Designing a minibinder against the CS domain of NudC domain-containing protein 2

The target is the CS domain of mouse NudC domain-containing protein 2. Its site spans several strands and the neighbouring helices and loops, and is rich in acidic side chains and threonines.

Target sequence: CGTPWGQWYQTLEEVFIEVQVPPGTRAQDIQCGLQSRHVALAVGGREILKGKLFDSTIADEGTWTLEDRKMVRIVLTKTKRDAANCWTSLL

Starting binder, 82 residues: SLRRIIRRVLRRLLRRLRRELGIRFSPSRARALYRVIRFAYENSRRIIRIYAQLNNILFEIYVRDGVLYVIVRGRRFVIEIN

Predicted complex (target, then binder):
């Protein structure tokens, strides 16, 4: 699923959020909050996404990474993992 | 197997982080770290460095020639299985 800032996609167990960031972005420029039903991401003080997730996640398993200084990747773990529980939107 | 290798590497890393820096991970946070390390191993030919924040601590992680490198709080940890 494409977005203005990148894309998101999912598997049965996980949700992935991929955000393109300006070249030269450093890890300290990233503010990311991951809670069970909420996500927030700002890069260099600019809010990229913030809101209530479609469904709940396991907060302590959520991670974000900065890869090759050009992409932030957020990985969330769904609480409901069967095929009938496909997310139809991110937020 | 790669899964077995990552589990052993994770155990060693967690022990060193606790012993040398006092950093402790809950089981859920350890599973999160496992996922980051697995991603680093699976993509070591493509990705140069991964920066991850866990427990409000910034980790710089990469894999080179099967060896895990982790930099945290200015300390460099080299984790080998051999």
């Amino acid at each position: 699923c494409g977005t203005p800032w990148g894309q998101w996609y999912q598997t049965l167990e996980e949700v992935f959020i991929e955000v393109q960031v300006p070249p030269g972005t450093r890890a300290q420029d990233i503010q990311c909050g991951l809670q069970s039903r909420h996500v927030a991401l700002a890069v260099g003080g600019r809010e990229i996404l913030k809101g209530k997730l479609f469904d709940s996640t396991i907060a302590d398993e959520g991670t974000w990474t900065l890869e090759d200084r050009k992409m932030v990747r957020i990985v969330l773990t769904k609480t409901k993992r069967d095929a009938a529980n496909c997310w139809t939107s991110l937020l | 197997s790669l899964r077995r290798i990552i589990r052993r590497v994770l155990r060693r890393l967690l022990r060193r982080l606790r012993r040398e820096l006092g950093i402790r991970f809950s089981p859920s946070r350890a599973r999160a770290l496992y996922r980051v390390i697995r991603f680093a191993y699976e993509n070591s030919r493509r990705i140069i460095r991964i920066y991850a924040q866990l427990n409000n601590i910034l980790f710089e992680i990469y894999v080179r020639d099967g060896v895990l490198y982790v930099i945290v709080r200015g300390r460099r940890f080299v984790i080998e299985i051999n």

The binder's second helix lies across target Asp60, Glu61 and Glu14, while its first strand runs alongside target Trp64 to Asp68. All structures and binding effects described here are computed, and however reasonable they seem, none has been measured. Each round mutates the best design so far and is compared with it.

Round 1 combines p.Arg35Lys and p.Tyr51Glu, and predicted affinity increases greatly. On the helix, Lys35 keeps arginine's salt bridge to target Glu14 and hydrogen bond to Thr77, and also settles against Glu61 and Val75. Binder Arg38 now pairs with that same Glu14. On the strand, Glu51 preserves tyrosine's contacts with target Ala27 and Leu66. Both mutations are kept, though neither can be credited alone.

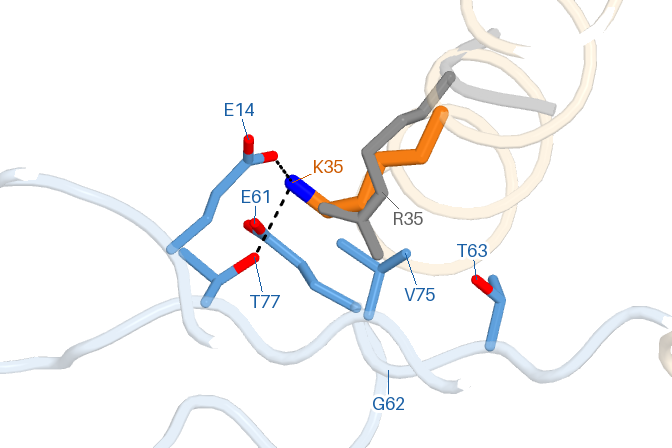
The p.Arg35Lys mutation near target Glu14, Glu61, Val75 and Thr77, with the old side chain gray, the new one orange and target residues blue. Only one of the repeated predictions is pictured each time, with dashes for its possible hydrogen bonds; the text follows the consensus of the predictions, so the two can differ.

In round 2, p.Ala32Arg and p.Phe39Asp are expected to hurt severely. Binder Ala32 had rested against target Glu61, and binder Phe39 against target Arg73, but the mutant cannot be placed reliably. Arginine may be too bulky, or aspartate unwelcome near an acidic surface. Both are discarded.

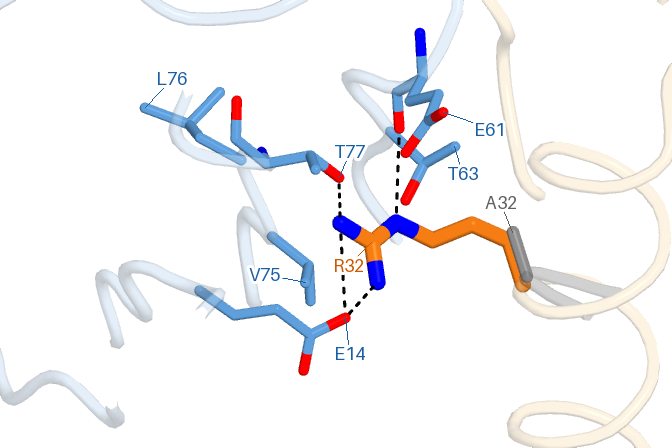
The p.Ala32Arg mutation near target Glu14, Glu61 and Thr63, with the old binder laid onto the new pose.

Round 3 tries p.Ile47Gly with p.Ile48Thr, a pair predicted to diminish binding. Glycine gives up isoleucine's contact with target Glu67, and position 48 still touches target Asp68 but loses its backbone hydrogen bond to it. New polar contacts with target Asp60 apparently do not compensate, and the pair is dropped.

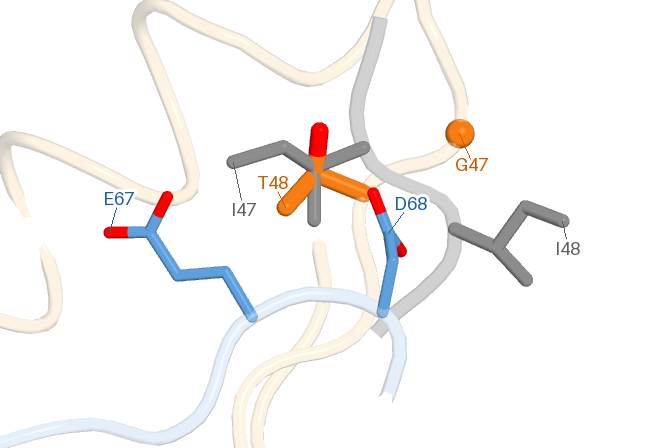
The p.Ile48Thr and p.Ile47Gly mutations beside target Glu67 and Asp68.

With p.Arg29Thr alone in round 4, predicted affinity decreases sharply. Binder Arg29 had donated hydrogen bonds to the backbone of target Asp60 and Gly62, and without it no dependable binding arrangement emerges. Threonine is probably too short to supply this anchor, so arginine stays.

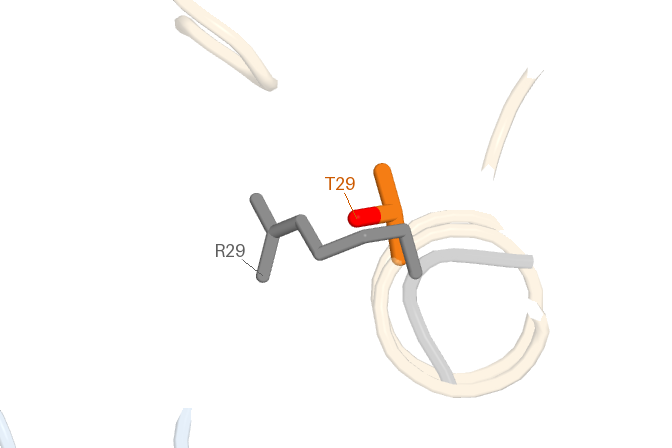
The p.Arg29Thr mutation, with the old binder laid onto the new pose and no target residue close enough to draw.

Round 5 brings p.Ser28Ala, p.Ile47Gly and p.Ala52Thr, together predicted to boost binding. Where alanine only grazed the target, Thr52 hydrogen-bonds to the backbone of target Trp64 and leans on Thr65. Binder Glu51 gains a salt bridge to target Arg69, position 28 still meets target Asp60, and position 47 loses steady contact. Threonine suits strands, making it a plausible but unproven source of the gain. All three are carried forward.

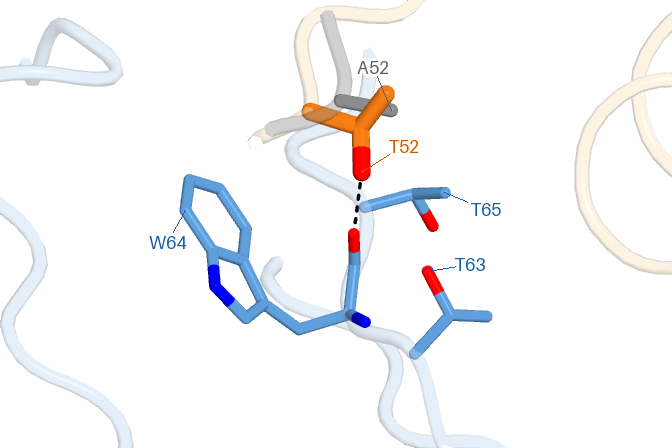
The p.Ala52Thr mutation alongside target Thr63, Trp64 and Thr65.

In round 6, p.Glu51Gln leaves predicted affinity essentially unchanged. Glutamine loses the salt bridge to target Arg69 but preserves backbone pairing with Leu66, suggesting that the charge is dispensable at this stage. Glutamate remains.

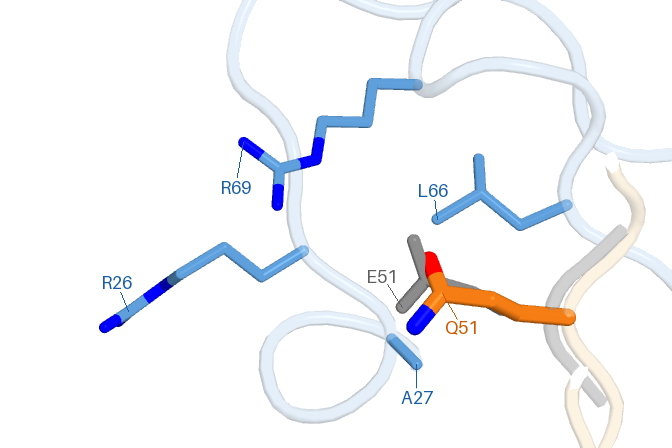
The p.Glu51Gln mutation among target Arg26, Ala27, Leu66 and Arg69.

The single mutation of round 7, p.Phe39Ile, is expected to help. Phenylalanine had touched target Glu67 and Arg73, whereas isoleucine touches only Arg73. The contacts do not explain the gain, although a smaller hydrophobic group may fit more comfortably. Ile39 joins the best design so far.

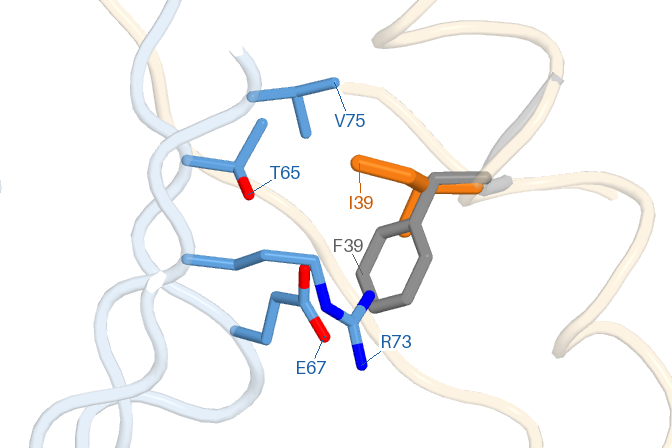
The p.Phe39Ile mutation near target Thr65, Glu67, Arg73 and Val75.

Round 8 introduces p.Ser44Val, p.Ile50Leu and p.Leu58Phe, with little predicted effect. Position 44 has no lasting target contact either way, Leu50 shifts from target Thr65 to Glu67, and binder Phe58 reaches target Ala27 and Gln28. The salt bridge to target Arg69 disappears. Gains and losses may cancel, and none of the mutations is kept.

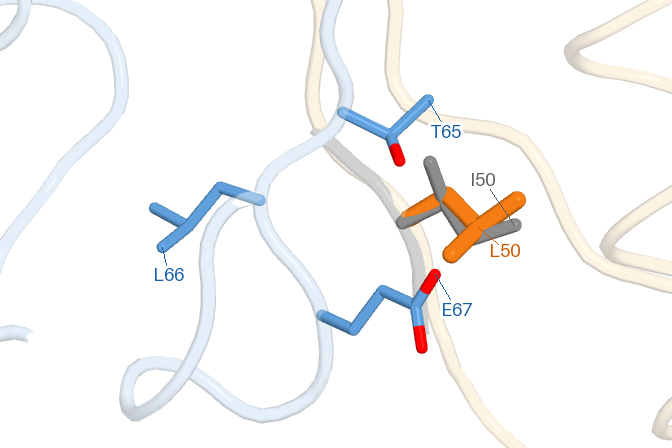
The p.Ile50Leu mutation beside target Thr65, Leu66 and Glu67.

When round 9 applies p.Ala28His, p.Arg31Tyr and p.Lys35Tyr, predicted affinity decreases. Histidine adds a hydrogen bond to target Glu61, but the tyrosines, while still in contact, forfeit the salt bridges to target Glu61 and Glu14. This acidic patch seems to prefer positive charge to aromatic bulk. The set is rejected.

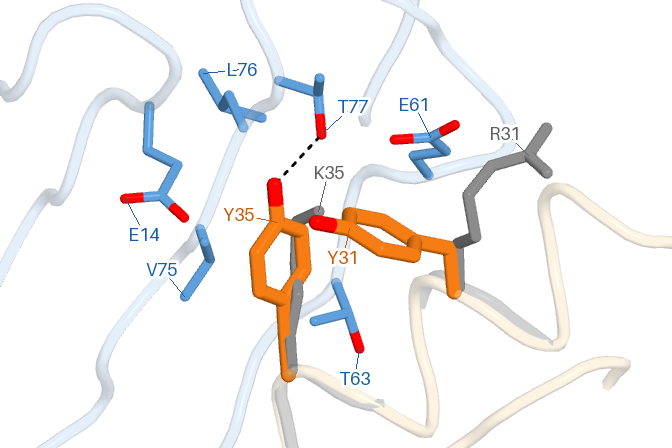
The p.Lys35Tyr and p.Arg31Tyr mutations near target Glu14, Glu61, Val75 and Thr77.

Round 10 pairs p.Ile48Thr with p.Gln53Glu and is predicted to boost binding slightly. Thr48 retains contact with target Glu67 and Asp68 and adds a hydrogen bond to Asp68, which it lacked in round 3. Position 53 lies against target Trp64 as before, and binder Lys35 gains a hydrogen bond to the backbone of target Glu61. The new bonds may account for the small gain, and both mutations are retained.

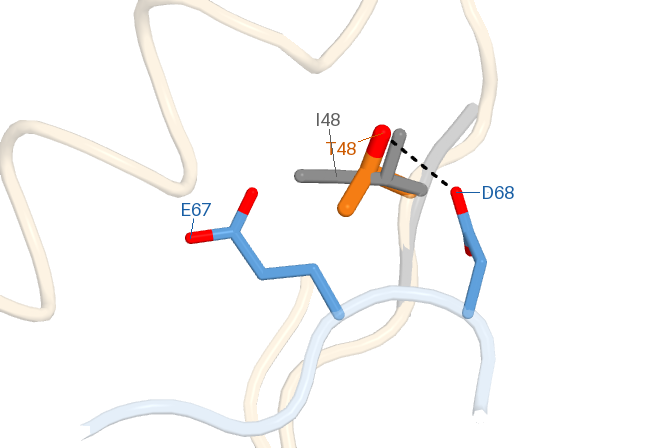
The p.Ile48Thr mutation next to target Glu67 and Asp68.

In round 11, p.Lys35Leu and p.Leu58Ile are expected to hurt slightly. Leu35 cannot reproduce lysine's salt bridge or hydrogen bonds and only skims the surface. Binder Arg31 switches its salt bridge from target Glu61 to Glu14, and binder Ile58 meets target Ala27, which may soften the loss. Neither mutation is adopted.

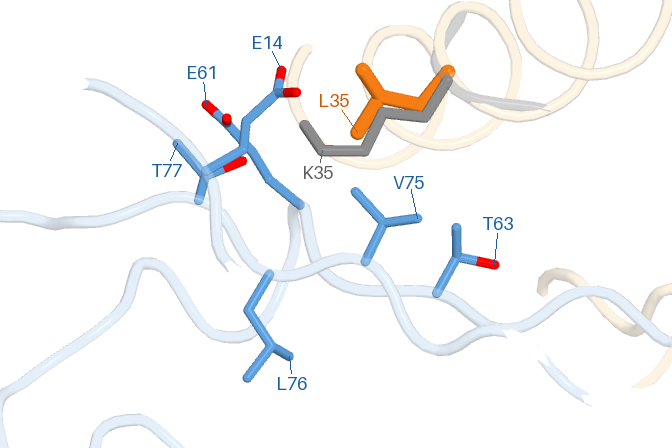
The p.Lys35Leu mutation facing target Glu14, Glu61, Val75 and Thr77.

Round 12 tests p.Ala28Ser, p.Thr48Ile and p.Ile50Leu, which together are predicted to diminish binding. Serine touches target Asp60 as alanine did, but isoleucine loses the hydrogen bond to target Asp68, and leucine again trades target Thr65 for Glu67. The strand changes seem the likelier cause, and all three are set aside.

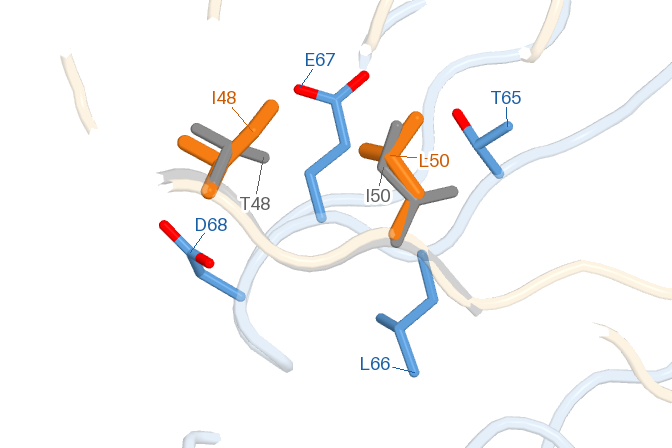
The p.Thr48Ile and p.Ile50Leu mutations along target Thr65 to Asp68.

In round 13, p.Tyr34Phe is expected to be neutral. Neither ring makes sustained contact with the target, so the hydroxyl probably matters little to the interface. Tyrosine stays.

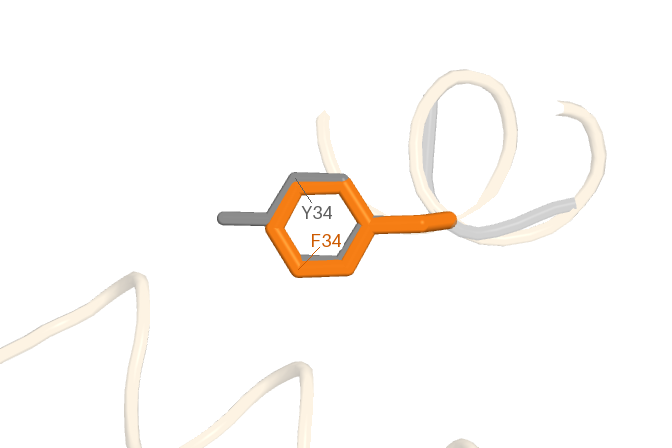
The p.Tyr34Phe mutation, with no target residue near enough to draw.

Round 14 makes p.Lys35Asn, p.Thr48Asn and p.Glu51Tyr, and predicted affinity decreases. The short Asn35 scarcely reaches lysine's former partners, and Asn48 lacks the hydrogen bond to target Asp68. Binder Tyr51 maintains backbone pairing but loses glutamate's salt bridges to target Arg26 and Arg69. These losses cannot be weighed separately, and the mutations are discarded.

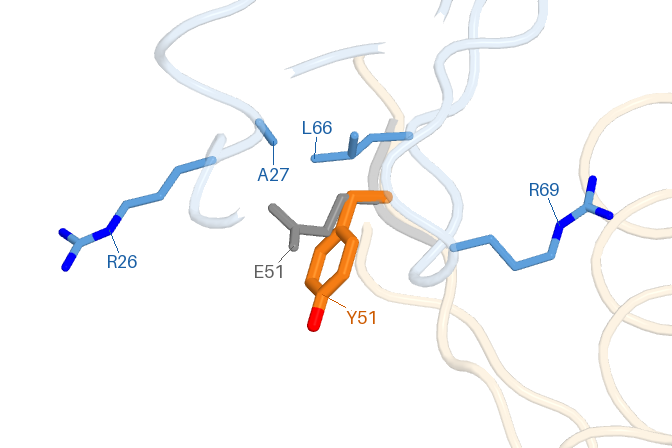
The p.Glu51Tyr mutation among target Arg26, Ala27, Leu66 and Arg69.

Round 15 couples p.Thr48Ile with p.Thr52Ser, a combination expected to hurt. Position 48 again loses its hydrogen bond to target Asp68. Serine bonds to target Thr63 and the Trp64 backbone but no longer rests on Thr65, perhaps for want of threonine's methyl group. Binder Lys35 also loses its salt bridge. Both threonines stay.

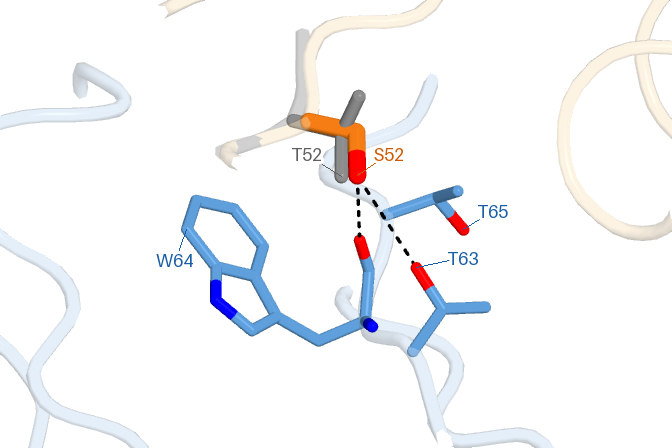
The p.Thr52Ser mutation alongside target Thr63, Trp64 and Thr65.

The best design overall comes from round 10, with predicted binding far better than at the start. It carries p.Ser28Ala, p.Arg35Lys, p.Phe39Ile, p.Ile47Gly, p.Ile48Thr, p.Tyr51Glu, p.Ala52Thr and p.Gln53Glu.

Final sequence: SLRRIIRRVLRRLLRRLRRELGIRFSPARARALYKVIRIAYENSRRGTRIETELNNILFEIYVRDGVLYVIVRGRRFVIEIN

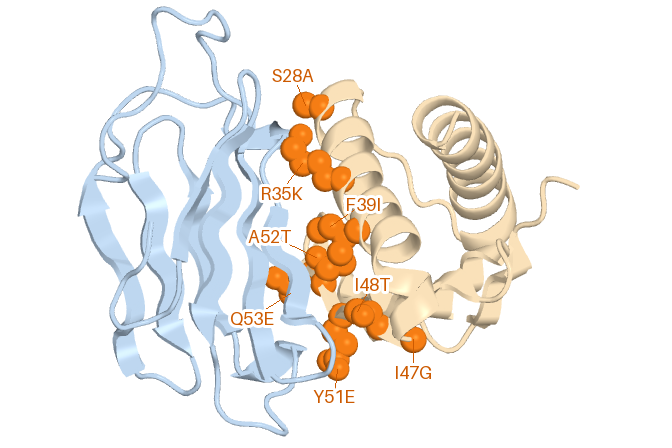
The final complex, with the target pale blue, the binder pale orange and side chains that differ from the start as orange spheres.

Against this target, the predictions favor a binder helix that offers positive charge to the acidic patch: Arg29 for the target backbone at Asp60 and Gly62, Arg31 for target Glu61, and Lys35 and Arg38 for target Glu14. They also favor hydrophobic isoleucine over phenylalanine at binder position 39, and probably a small residue at 32. The binder strand does best with backbone pairing through positions 49 and 51, threonine at 48 for target Asp68, and threonine at 52 for target Trp64 and Thr65, while 51 accepts glutamate or glutamine. The clearest change to avoid is shortening binder Arg29 to threonine. On the weaker evidence of combined mutations, the predictions also discourage removing the positive charges at 31 and 35, combining arginine at 32 with aspartate at 39, or replacing the strand's threonines.